Shaping a minibinder against a Bacteroidota nucleotidyl transferase domain

The target is a polymerase nucleotidyl transferase domain-containing protein from Bacteroidota, and the sequence used here may be just one domain of it.

Target sequence: MIDLIKNNTEALASICVEHYVKSLHLFGSAAKGDFNPKKSDLDFVVEFNDAIDPIDYADNFFSLLDALKQLFQKEVDLLSFRALRNQVIISEFNNTKVQLYAA

Our starting point is a 90-residue minibinder: SAEVERRVREVFDAMEGKPLKDLAKALEDLLSTAESQDEGREMYRAAVAEIEARAKGPEQRSEFMGALMQAFGDAAQKAELREARAIVKQ

Backbone model:
């Protein structure tokens, strides 16, 4: 998994800038190195910049999701950091997270 | 679409005078029914329009927009859980 990220660091940073991303983390199986490239989705948590216009939030979220799918050529699940409420997801996130971008 | 706009308006009508958390939950449930990203965007935009029409000043507008963003994130989190369960069953 690290090689896929390392090979795309500059493109990822550009995507994050374009989408008002404050931080982006990978978590789950891909972050642990247990990633099966044929079966595993990439799981991300995004924190948007506080200056993001609430009117544009959904469009920004979906555009970022699609940009990540295009960049990595993988299925992507994208969660908002501010909306994390499920304790199973929170535990996995905290135990496995790898920061990929910070503004 | 007129259908999406009506469904969103019905949520705001039903939640009038109720706590903000009830509006957020109702919006989350509605957003969770979206069949595509385009429908989800449409629901979100319609909710923004209702907020603009109903909010009594900038503080309430901010509260309603916060509830909408939270509902959108919660709906996305629910979609992730459903997808994970489907994968495990294979």
């Amino acid at each position: 998994m690290i090689d896929l990220i390392k090979n795309n660091t500059e493109a990822l940073a550009s995507i994050c800038v374009e989408h008002y991303v404050k931080s982006l983390h990978l978590f789950g199986s891909a972050a642990k190195g247990d990633f099966n490239p044929k079966k595993s989705d990439l799981d991300f948590v995004v924190e948007f910049n506080d200056a993001i216009d609430p009117i544009d939030y959904a469009d920004n979220f979906f555009s970022l999701l699609d940009a990540l799918k295009q960049l990595f050529q993988k299925e992507v699940d994208l969660l908002s950091f501010r909306a994390l409420r499920n304790q199973v997801i929170i535990s996995e996130f905290n135990n496995t997270k790898v920061q990929l971008y910070a503004a | 679409s007129a259908e999406v706009e009506r469904r969103v308006r019905e949520v705001f009508d039903a939640m009038e005078g109720k706590p903000l958390k009830d509006l957020a939950k109702a919006l989350e449930d509605l957003l969770s029914t979206a069949e595509s990203q385009d429908e989800g965007r449409e629901m979100y935009r319609a909710a923004v329009a209702e907020i603009e029409a109903r909010a009594k000043g900038p503080e309430q507008r901010s509260e309603f927009m916060g509830a909408l963003m939270q509902a959108f994130g919660d709906a996305a989190q629910k979609a992730e859980l459903r997808e994970a369960r489907a994968i495990v069953k294979q």

The site includes a helical stretch of the target bearing P54, I55, Y57, A58, D59, F61, F62 and D66. Beside it lie strands carrying D43, D77 and L79, and a run of loop and helix from R82 to I89. The binder meets this surface with its third and fourth helices.

All the structures and binding effects that follow come from computation, not measurement. Each design makes its swaps on the best one so far, which we call the baseline.

Is Y44A predicted to improve on the baseline? No, it is a large step backward. The binder's Y44, on helix 3, rests against the target's Y57 and A58 and hydrogen-bonds to the backbone of P54. With alanine, the binder cannot be placed reliably on the target. Losing both the ring and its hydroxyl probably removes an anchor.

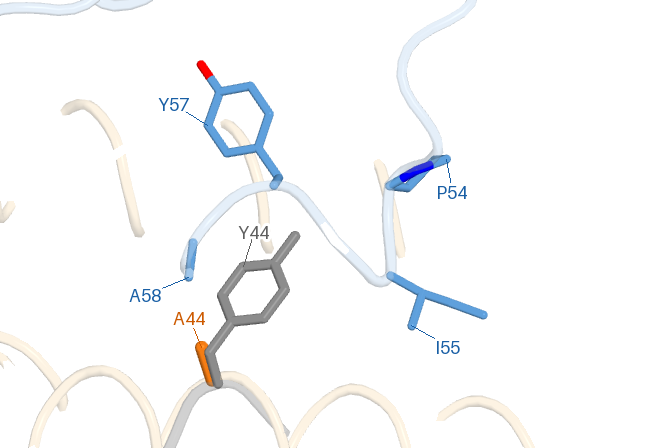
Y44A laid onto the baseline's pose near target P54, Y57 and A58, with the old side chain gray, the new one orange and target residues blue. The close-ups each come from a single predicted structure, whose polar contacts are dashed; the text counts only contacts that most of the models share.

Should we expect R41N/E83D to bind more or less avidly? Less avidly. On binder helix 3, R41 forms a salt bridge with target D59 and leans on F62. Asparagine still reaches both, but offers D59 only a neutral hydrogen bond. Binder position 83 has no lasting contact as either acid, so the lost charge pairing is the likelier cause, though the swaps are not separated.

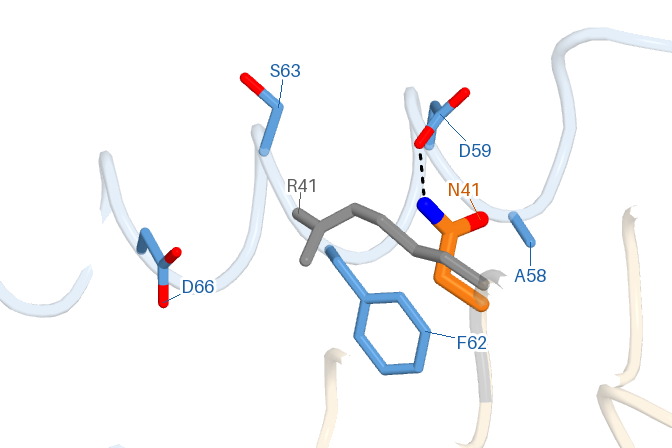
R41N, shown with target D59 and F62.

What is the verdict on A76D: help, hindrance or neither? A predicted hindrance. Position 76, on binder helix 4, lies against target F61 before and after. A carboxylate beside that greasy ring presumably gives up some water without gaining a charged partner.

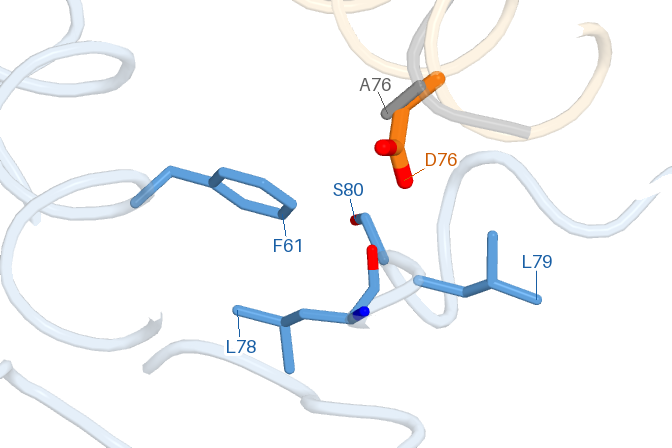
A76D, shown with target F61, L78 and L79.

Would M69F hurt the binder's grip? Yes, the prediction is far weaker binding. M69, on binder helix 4, fits against target P54 and Y57, and the phenylalanine version yields no trustworthy arrangement of the complex. Both side chains are hydrophobic, but methionine can bend to a surface that a rigid ring may not fit.

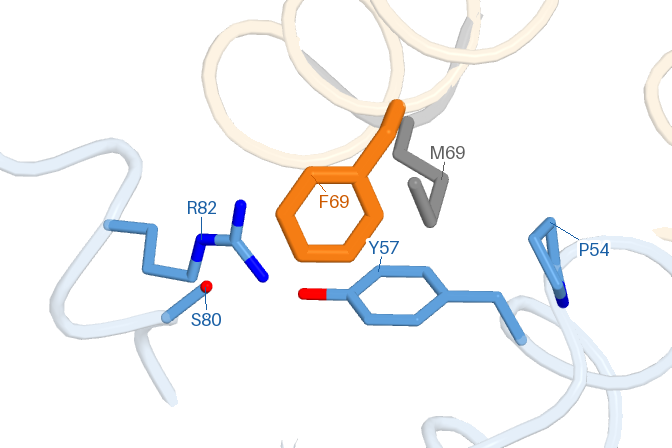
M69F laid onto the baseline's pose, near target P54 and Y57.

How does Y44V/E52D compare with the baseline? It is expected to underperform badly, with no dependable binding position. On binder helix 3, E52 only grazes target I55, whereas Y44 has its hydrogen bond to P54 and its contacts with Y57 and A58. Valine is short and cannot make that bond. Given the alanine result, position 44 is the natural suspect.

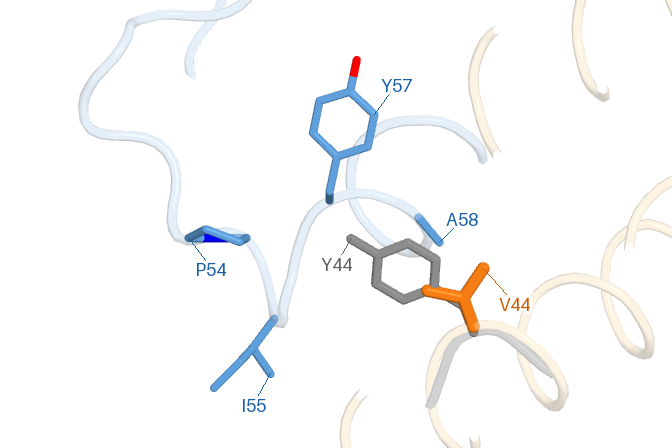
Y44V laid onto the baseline's pose, near target P54, Y57 and A58.

Is F72W/D74M a predicted improvement? No, it falls far behind, and how it would sit on the target is uncertain. Both swaps are on binder helix 4. F72 nestles among target Y57, A58, F61 and F62, where tryptophan may be too bulky, and methionine cannot keep D74's salt bridge to target R85. This design alone cannot apportion the damage.

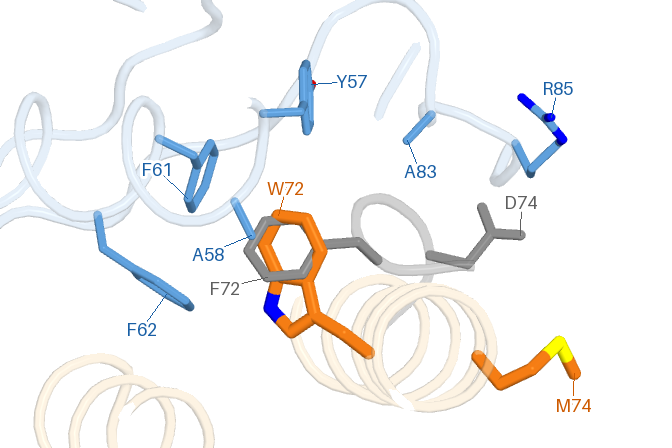
F72W/D74M, shown with target Y57, F61, F62 and R85.

Does A76I/E83R bind more or less avidly in the model? More avidly, and it becomes the baseline. Where the binder's alanine touched only target F61, isoleucine reaches F62 too. Farther along helix 4, arginine replaces an idle glutamate and forms salt bridges with target D41 and D77. The binder's Q77 also gains contact with target L84. Either the fuller hydrophobic fit or the new charge pairing could account for the gain.

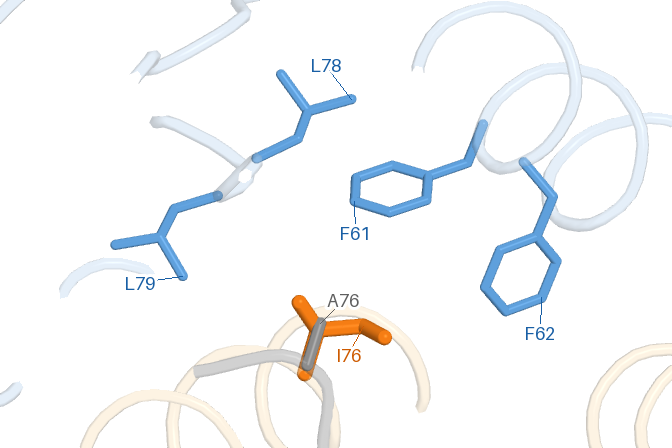
A76I, shown with target F61, F62 and L79.

Does R41Q/I76V help, hinder or do neither? It is computed to hinder. Glutamine at binder position 41 stays against target F62 but reduces the D59 salt bridge to a hydrogen bond, as asparagine did. Valine at 76, one carbon smaller than isoleucine, keeps target F61 and loses F62. Both losses plausibly contribute.

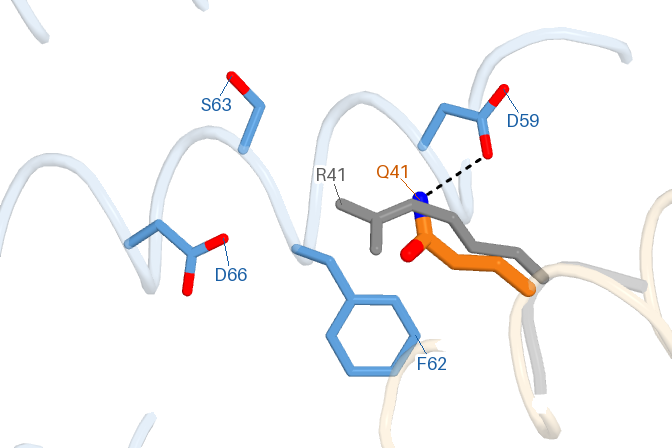
R41Q, shown with target D59 and F62.

Would E52L/R83Q loosen the grip? No, predicted binding holds about steady, and the baseline stays. Leucine at binder position 52 loses a faint touch on target I55. Glutamine at 83 gives up the salt bridges to target D41 and D77, merely brushing the latter. Unless the swaps offset each other, those bridges are worth little.

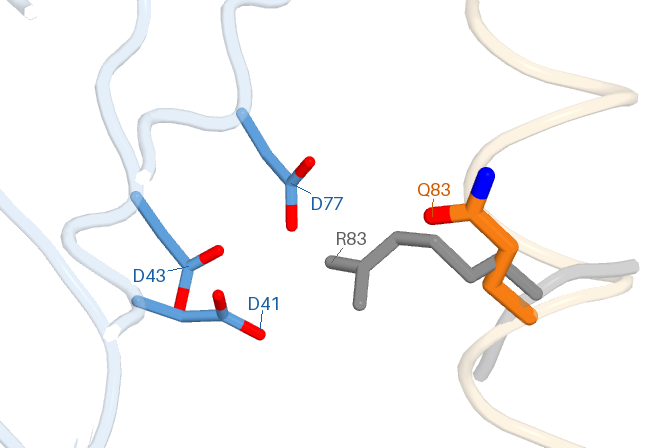
R83Q, shown with target D41, D43 and D77.

How does D74N measure up? It is predicted to outperform the baseline, and we carry it forward with I76 and R83. The binder's D74 lies against target R85 and forms a salt bridge with it, while asparagine only skims A83 and R85. The contacts do not explain this gain, but evidently a drawn salt bridge need not be an asset.

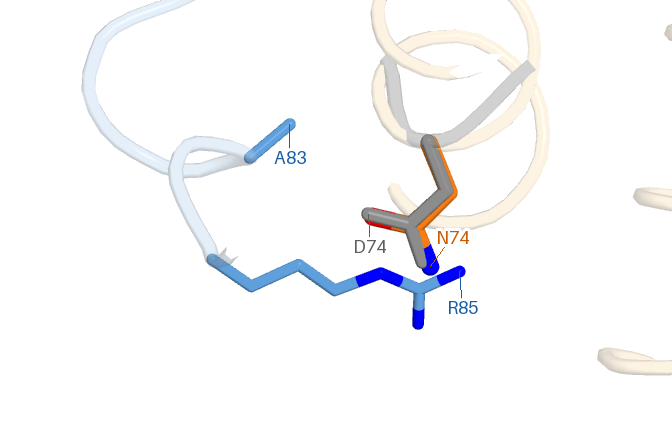
D74N, shown with target A83 and R85.

Is Y44F/R83V expected to be an improvement? No, it is a big step back, with no reliable placement on the target. Valine cannot keep binder R83's bridge to target D77, but the glutamine design lost that with little effect. Phenylalanine keeps the ring of binder Y44 and drops its hydroxyl, which points to the hydrogen bond with target P54 as the crucial loss. With two swaps present, that remains an inference.

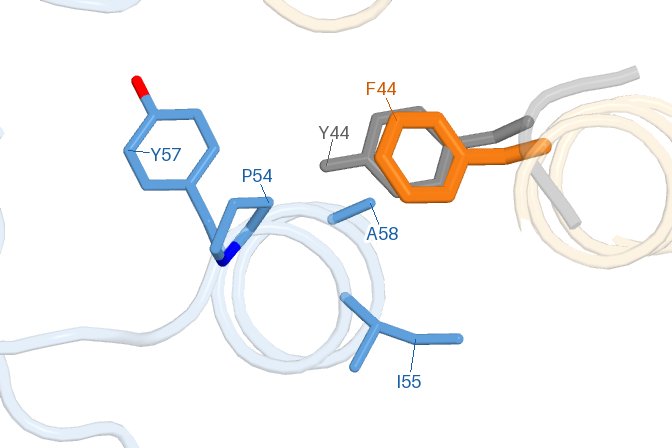
Y44F, shown with target P54, Y57 and A58.

Does R83N bind more or less avidly? About equally, by prediction, so arginine stays. Asparagine at this spot on binder helix 4 loses the bridge to target D77 and finds no other regular partner. This single swap shows the bridge to be dispensable, perhaps because water competes well for both charges.

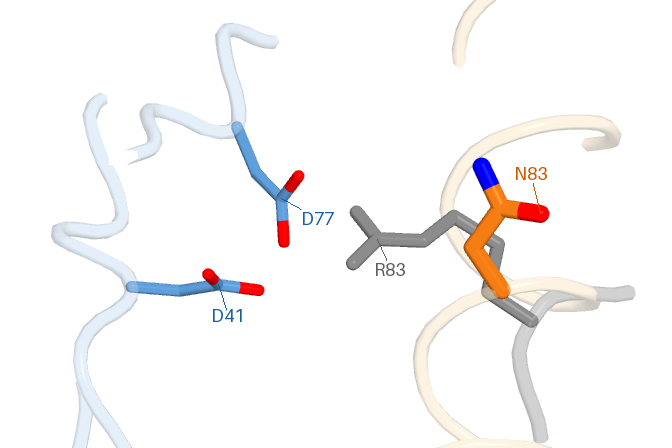
R83N, shown with target D41 and D77.

And Q70Y: help, hindrance or neither? A hindrance in the model. Q70, on binder helix 4, lightly touches target R82 and A83. Tyrosine instead lies against target R85 and hydrogen-bonds to it, and binder R41 sits more snugly against target D59. These added contacts leave the decline unexplained. As with position 74, engaging the target's R85 more closely goes with the poorer prediction.

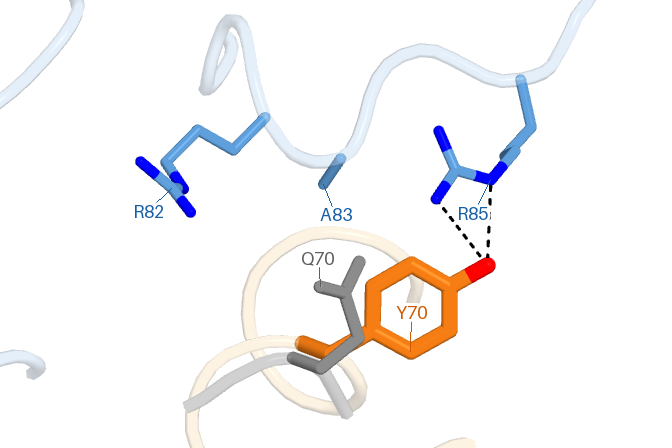
Q70Y, shown with target R82, A83 and R85.

Would L81S weaken the hold? No, binding is expected to stay roughly level, and the baseline is unchanged. L81, on binder helix 4, rests on target N86 and I89, which serine scarcely reaches. Binder R41 again gains contact with target D59. The leucine seems to cover a margin of the site that contributes little.

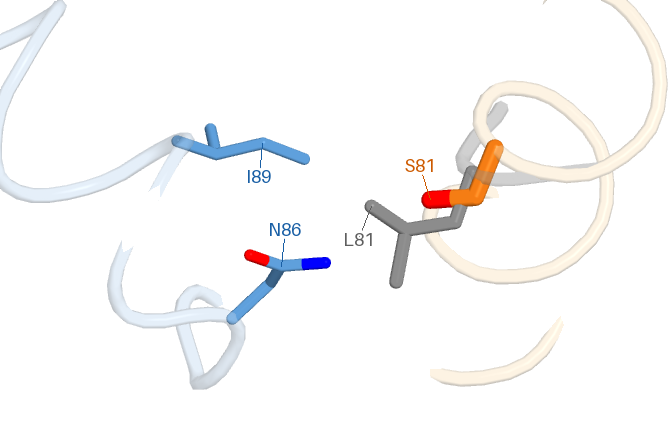
L81S, shown with target N86 and I89.

Where does R83E stand against the baseline? It probably matches it in predicted binding, and is not adopted. The binder's salt bridge to target D77 turns into two negative charges close together, yet little changes. Because this restores the original glutamate, it suggests that isoleucine supplied the earlier gain from A76I/E83R.

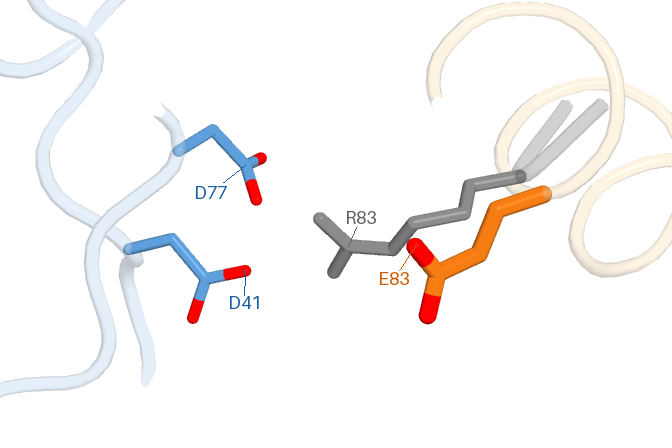
R83E, shown with target D41 and D77.

Is I76F predicted to improve matters? No, it is a major step backward. The binder's phenylalanine keeps target F62 but loses F61, and its neighbors shift. Binder Q77 loses its hydrogen bonds to the backbone of target R85 and N86, while touching A83. Binder E80 moves from beside the charge of target D77 toward I89, and binder R83 pairs with target D43. The ring appears too large, displacing helix 4 at a cost the new contacts do not repay.

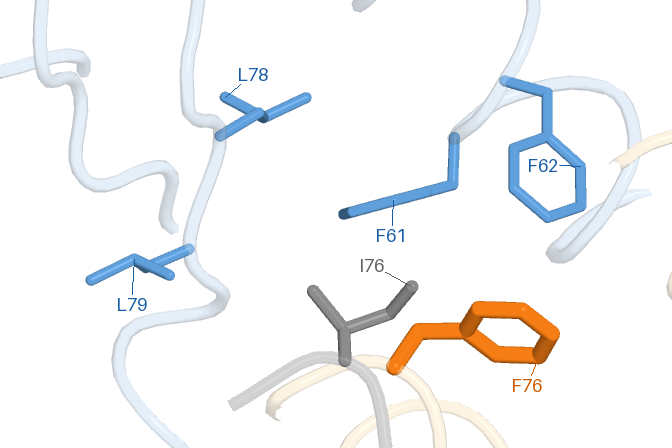
I76F, shown with target F61, F62 and L79.

Is L81A/I87A modelled to bind more or less avidly? About equally, so we keep the baseline. Alanine at binder position 81 loses target I89 and just brushes N86, while position 87 has no consistent contact either way. Binder K25 comes near the like charge of target R85 without evident cost. As with serine, trimming L81 seems harmless.

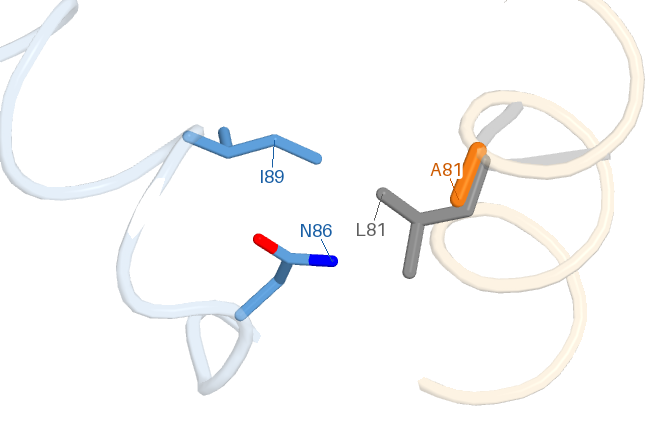
L81A, shown with target N86 and I89.

Is E80Y a help, a hindrance or neither? A predicted help, and it becomes the baseline. E80, on binder helix 4, lies against target D77 and L79, placing one acid beside another. Tyrosine removes that like-charge pairing, keeps both contacts and extends to target D43 and I89. Binder R41 also settles closer against target D59. A neutral ring with a polar tip probably suits this mix of acidic and greasy residues.

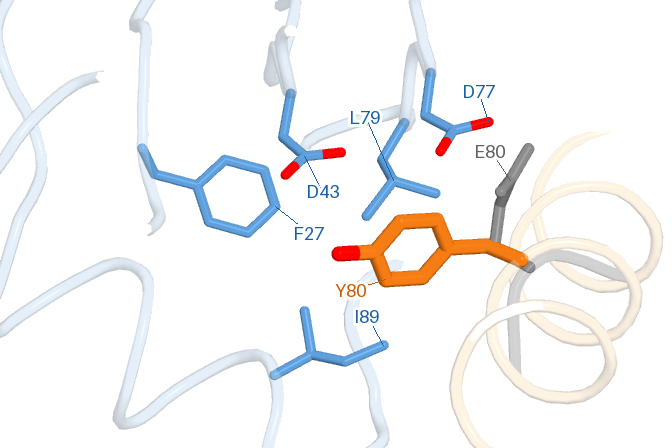
E80Y, shown with target D43, D77, L79 and I89.

The best design overall carries D74N/A76I/E80Y/E83R. It is predicted to bind far better than the starting binder, with a confidently modelled interface.

Final sequence: SAEVERRVREVFDAMEGKPLKDLAKALEDLLSTAESQDEGREMYRAAVAEIEARAKGPEQRSEFMGALMQAFGNAIQKAYLRRARAIVKQ

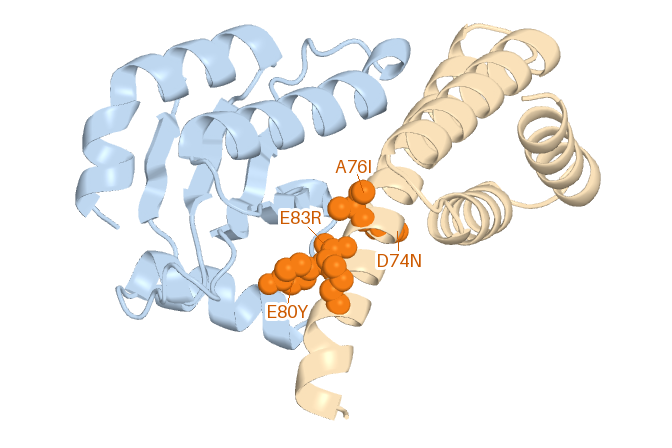
The whole final complex, with the target pale blue, the binder pale orange and the side chains that differ from the start as orange spheres.

So what does this target want? The predictions favor a closely fitted hydrophobic center over its P54, Y57, A58, F61 and F62. On the binder, that means tyrosine at 44 with its hydrogen bond to the P54 backbone, flexible methionine at 69, and isoleucine at 76 spanning both phenylalanines. Phenylalanine at 72 is worth keeping, though it was changed only alongside another swap.

Around that center, the predictions favor tyrosine over glutamate at binder position 80, facing the target's acidic strands, and asparagine over aspartate at 74. Arginine at 41, paired with target D59, also seems preferable, again judging only from paired swaps. Binder Q77's hydrogen bonds to the target backbone at A83, R85 and N86 look worth preserving, although that residue was never swapped. Binder positions 81 and 83 are forgiving, and 52 and 87 appear to be.

The predictions argue against replacing the binder's Y44, putting a rigid ring at 69 or 76, placing an acid against target F61, or using tyrosine at 70 to reach target R85. On this surface they reward a good fit more consistently than an extra salt bridge.